Scientist: The target is a secreted protein from Xanthomonas, or possibly one domain of it: MTDPKIIPITLTVAHVEFGGNTGRGAYFYSFSPDLLICGKGEQGVTLRYAFCKSVPHRFKIISLLNSDSTGQIGPAEIASDGSWVQVVNANKDRTLIFFSVVVKDTHTGTHFSCDPQVGNDPEISPTEFGRH

The starting minibinder is: HQYNLYEIQEEFYRYLRRTGRLRELRRLYRRARDADSIEEAYRIARKFKRKFRRYFRRFVREYGLDDILRYHRDVYSNRMALYLMFLLDKELQ

Colleague: Every structure and outcome here is computed, not measured in an experiment.

Scientist: Suppose the binder has Y to N at position 71. Is it predicted to bind more poorly?

Colleague: No, about as well as before. Y71, in a loop, has no steady target contact, and N71 only grazes target T110 and H111. The starting design stays.

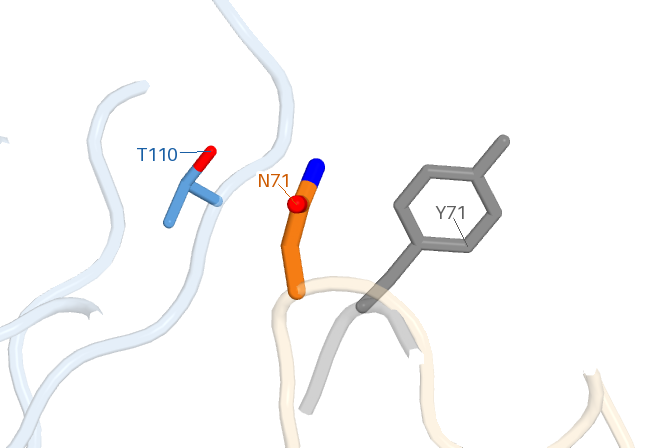
Y to N at position 71, with the old side chain gray, the new one orange and target T110 blue. Only one of the repeated predictions is pictured each time, with dashes for its possible hydrogen bonds; the text follows the consensus of the predictions, so the two can differ.

Scientist: Is D to N at position 89 expected to increase affinity?

Colleague: No, a decrease is expected, so D89 stays. It hydrogen-bonds to target S69 while lying near the negative target D68. Asparagine removes that like-charge pairing, yet the mutant cannot be placed reliably on the target, leaving the cause unclear.

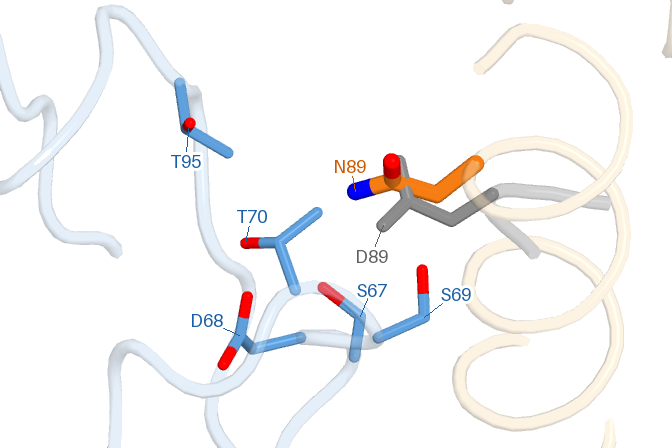
D to N at position 89, with target S67, D68, S69 and T70.

Scientist: Up, down or flat: predicted binding after R to E at position 73 together with D to N at position 89?

Colleague: Flat, and neither is kept. Binder R73 sits near the similarly positive target R24, whereas E73 forms a salt bridge with it. N89 trades the bonds to target S69 for one to the S67 backbone. Since N89 alone does worse, the new bridge plausibly offsets its cost.

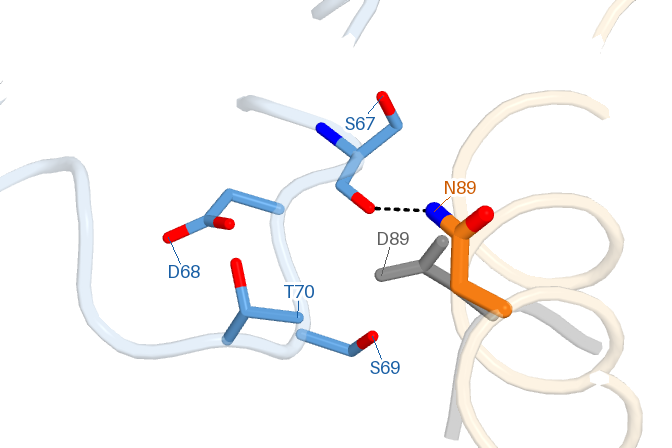
D to N at position 89 in the double mutant, with target S67, D68, S69 and T70.

Scientist: Suppose we have L to N at position 82, M to Y at position 85 and F to Y at position 86. Is predicted binding poorer?

Colleague: No, better, and this becomes the best design so far. Along this binder helix, L82 lies against target L65, F98 and S100, while the polar N82 meets S67 and hydrogen-bonds to S100. Y85 keeps methionine's contact with target F98 and adds S67; Y86 stays against target D68 and S69. Polar groups may suit this serine-rich patch, but contacts also shift elsewhere, and no single mutation can take the credit.

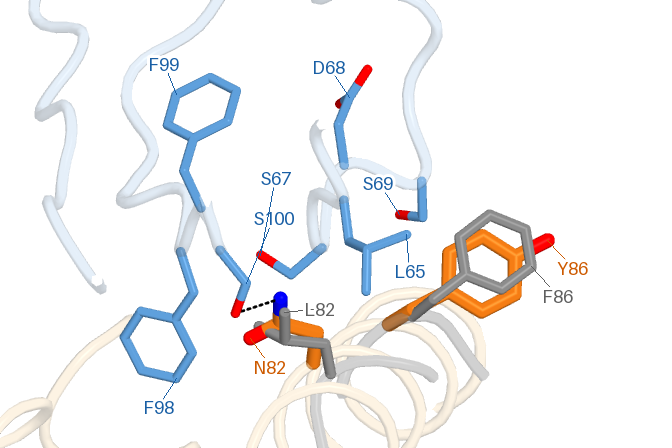
L to N at position 82 and F to Y at position 86, with target L65, S67, D68, S69, F98 and S100.

Scientist: Is N to A at position 78 expected to increase affinity?

Colleague: No, a large decrease is expected. Binder N78 hydrogen-bonds to target S113 and D115, which alanine's methyl group cannot do. That loss is the likely cause, though the mutant has no dependable bound structure.

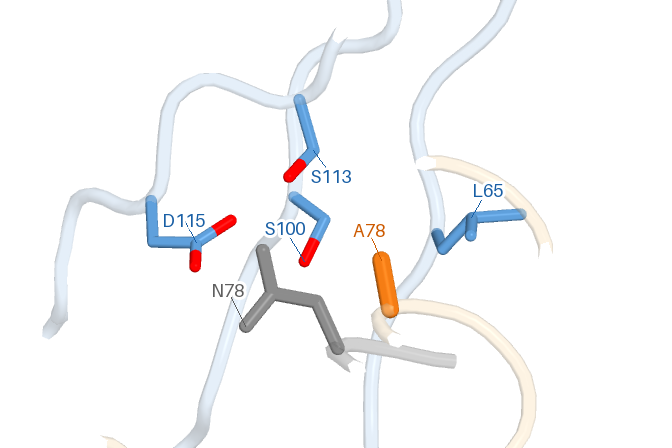
N to A at position 78, with target L65, S100, S113 and D115.

Scientist: Does modelled binding go up, go down or stay flat with A to G at position 45?

Colleague: Up, so G45 is carried forward. Binder A45 rests against target L96 and F98, while glycine only brushes those and Q117. Glycine usually destabilizes a helix, and the contacts don't explain the gain. Perhaps losing the methyl lets neighbours settle better.

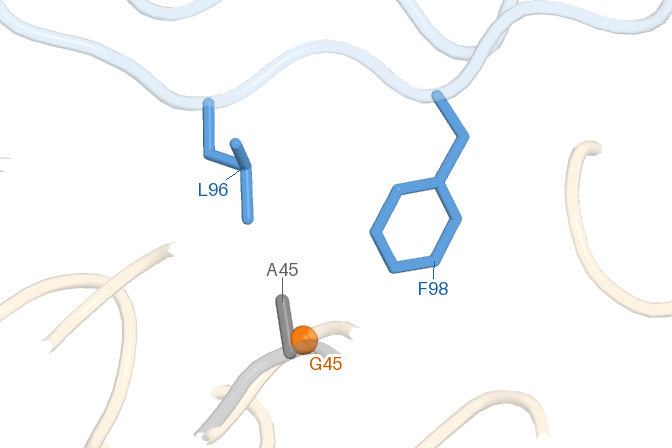
A to G at position 45, with target L96 and F98.

Scientist: Suppose D to Q at position 36 comes with R to W at position 73. Is a poorer binder predicted?

Colleague: Yes, a far poorer one. Binder D36 skims target R94, and R73 lies near target R24. Tryptophan removes a like charge but adds considerable bulk. With two changes and no trustworthy placement, neither can be singled out.

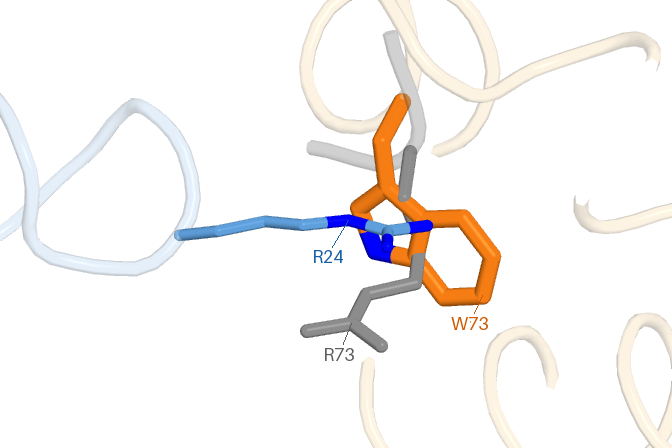
R to W at position 73, with target R24.

Scientist: Is I to P at position 38 expected to raise affinity?

Colleague: No, a steep drop is expected. Binder I38 nestles against target I37 and G119, and the mutant's position on the target is uncertain. Proline probably sacrifices that hydrophobic fit and may distort the helix locally.

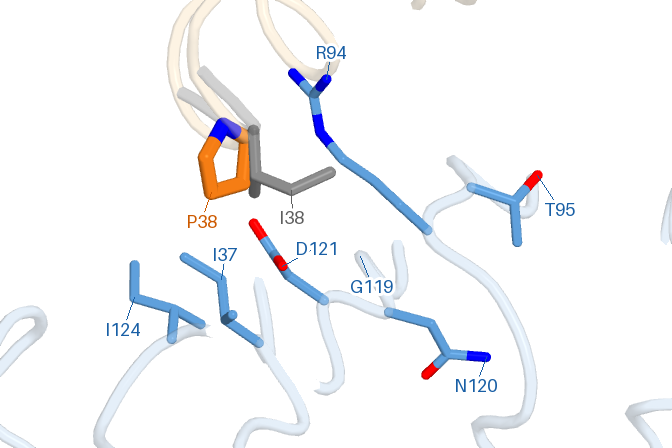
I to P at position 38, overlaid on the earlier design's pose, with target I37, G119, N120 and D121.

Scientist: Up, down or flat: predicted binding after S to D at position 37 and N to K at position 78?

Colleague: Far down, with no reliable bound arrangement. The backbone of binder S37 bonds to target R94, and N78 bonds to target S113 and D115. Lysine could in principle pair with D115, but may be too long here. That fits the alanine result, although D37 may also contribute.

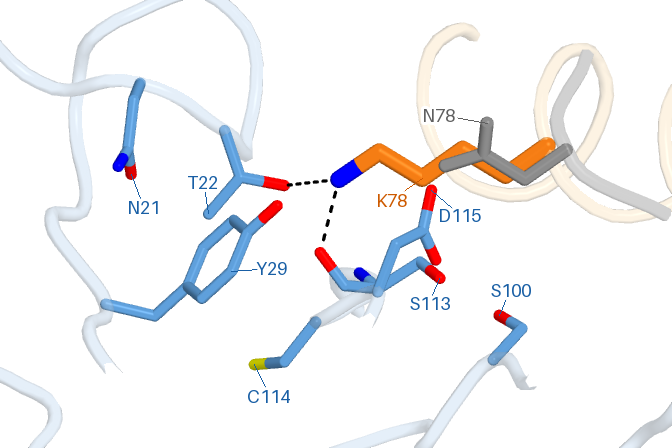
N to K at position 78, with target S100, S113 and D115.

Scientist: Suppose R to N at position 46 is present. Is modelled binding poorer?

Colleague: Yes, poorer, so R46 stays. It only grazes target Q117, whereas N46 hydrogen-bonds to it. Meanwhile, binder S37 loses its backbone bond to target R94. That loss, or the missing positive charge, may outweigh the new bond.

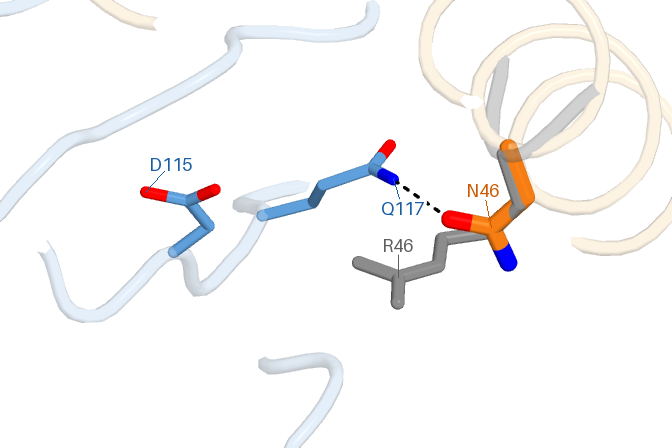
R to N at position 46, with target D115 and Q117.

Scientist: Are K to R at position 49 and Y to K at position 85 together expected to increase affinity?

Colleague: No, a large decrease is expected. R49 retains lysine's contact with target F98 and salt bridge to D115. K85, like tyrosine, touches target S67 and F98, though binder Y86 loses S67. Such similar contacts explain little. A charge may be a poor substitute for a ring beside F98, but the mutations aren't separated.

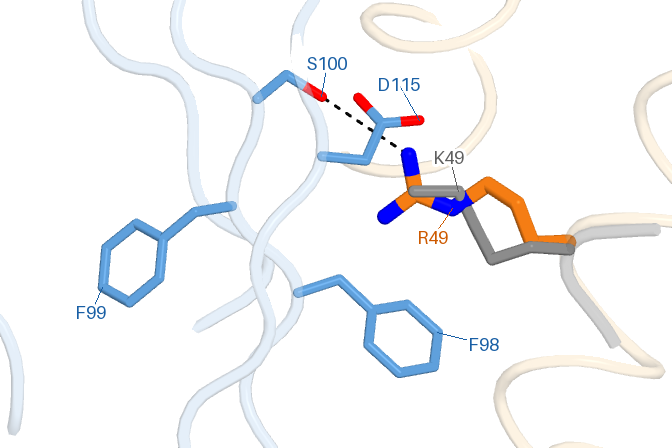
K to R at position 49, with target F98, S100 and D115.

Scientist: Up, down or flat for predicted binding with E to R at position 39?

Colleague: Up, making this the best design so far. Binder E39 has no consistent partner, while R39 lies against target F129; arginine's flat, positive end often suits an aromatic ring. Binder Y42 also gains hydrogen bonds to the target backbone at D34 and L36, which may help.

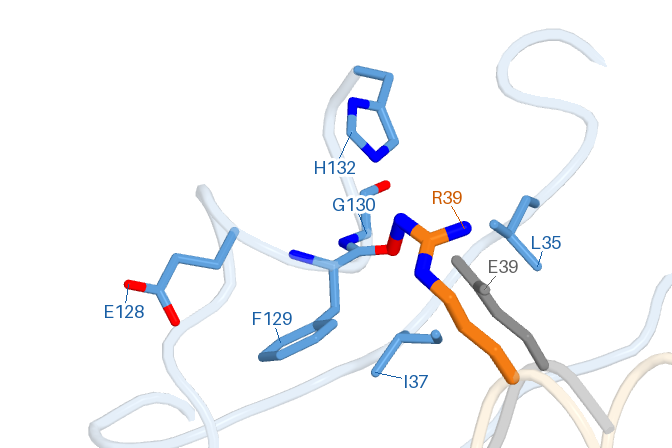
E to R at position 39, with target L35, I37, E128 and F129.

Scientist: Suppose we add I to F at position 68 and D to E at position 89. Is a poorer binder predicted?

Colleague: No, a better one, and both are kept. Neither residue at binder position 68 contacts the target steadily. D89 hydrogen-bonds to target S69; the longer E89 keeps that bond, adds one to the S69 backbone and reaches T70, despite the nearby negative D68. Binder K90 also meets S69. Extra reach is a plausible explanation, but an indirect effect of F68 remains possible.

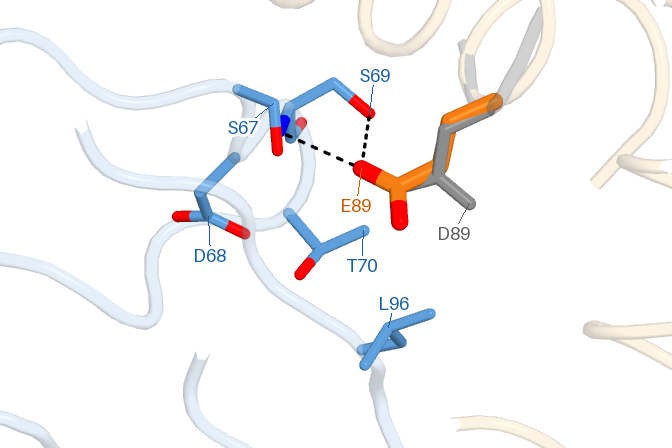
D to E at position 89, with target D68, S69 and T70.

Scientist: On this background, is Y to N at position 71 expected to increase affinity?

Colleague: No, essentially no change is expected, and Y71 stays. It now lies against target R24, A26 and T110, while asparagine retains only T110. The ring's extra contacts apparently add little.

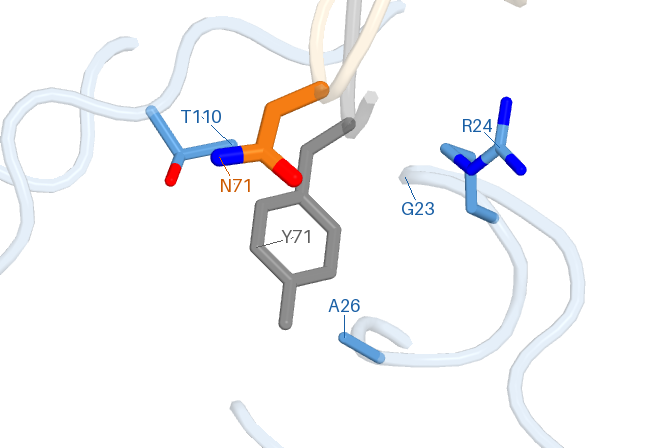
Y to N at position 71, with target G23, R24, A26 and T110.

Scientist: Up, down or flat: predicted binding after H to T at position 72 and A to M at position 81?

Colleague: Sharply down. Binder H72 leans on target H111, A81 has no regular target contact, and the mutant's placement is unresolved. Losing the ring or crowding position 81 could each be responsible.

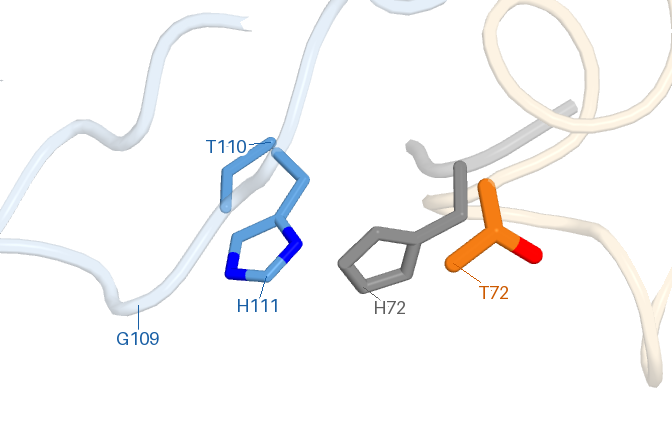
H to T at position 72, with target G109, T110 and H111.

Scientist: Suppose D to E at position 66 is present. Is predicted binding poorer?

Colleague: No, about the same, so D66 stays. It forms a salt bridge with target R24, which E66 hardly contacts. That bridge seems dispensable.

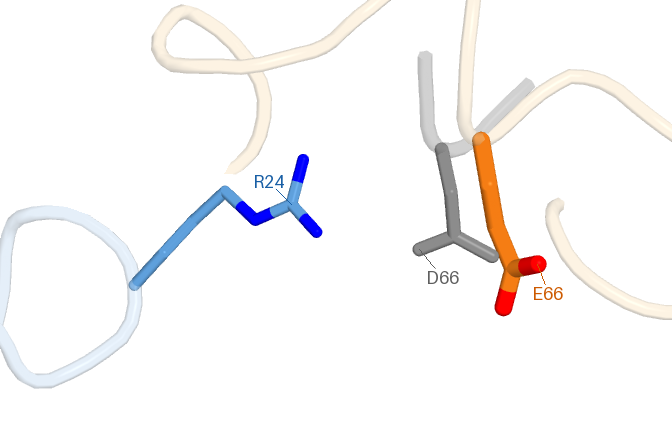
D to E at position 66, with target R24.

Scientist: Which design is best overall?

Colleague: The one with this sequence: HQYNLYEIQEEFYRYLRRTGRLRELRRLYRRARDADSIREAYRIGRKFKRKFRRYFRRFVREYGLDDFLRYHRDVYSNRMANYLYYLLEKELQ

It carries R39, G45, F68, N82, Y85, Y86 and E89. Its interface is confidently modelled, and it is predicted to bind far better than the start.

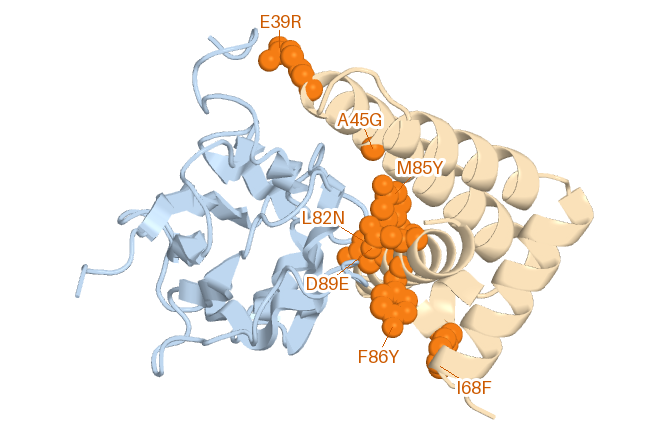
The final complex, with the target pale blue, the binder pale orange and side chains that differ from the start as orange spheres.

Scientist: What does this target want from a binder?

Colleague: The predictions favor two main contact helices. On one, they favor hydrophobic I38 against target I37, arginine at 39 against target F129, tiny glycine at 45, and arginine over asparagine at 46. Binder Y42 bonds to the target backbone, and K49 pairs with target D115.

On the other, they favor a compact hydrogen-bonding N78 at target S113 and D115. Binder N82, Y85 and Y86 are favored as a group around target F98 and S67 to S69. So is an acid at 89 bonding to target S69, with glutamate doing best in the company of binder F68.

Positions 66 and 71 tolerate the swaps tried. The predictions argue against proline at 38, alanine at 78 and asparagine alone at 89. They also disfavor Q36 with W73, D37 with K78, R49 with K85, and T72 with M81, though these are judged only as pairs.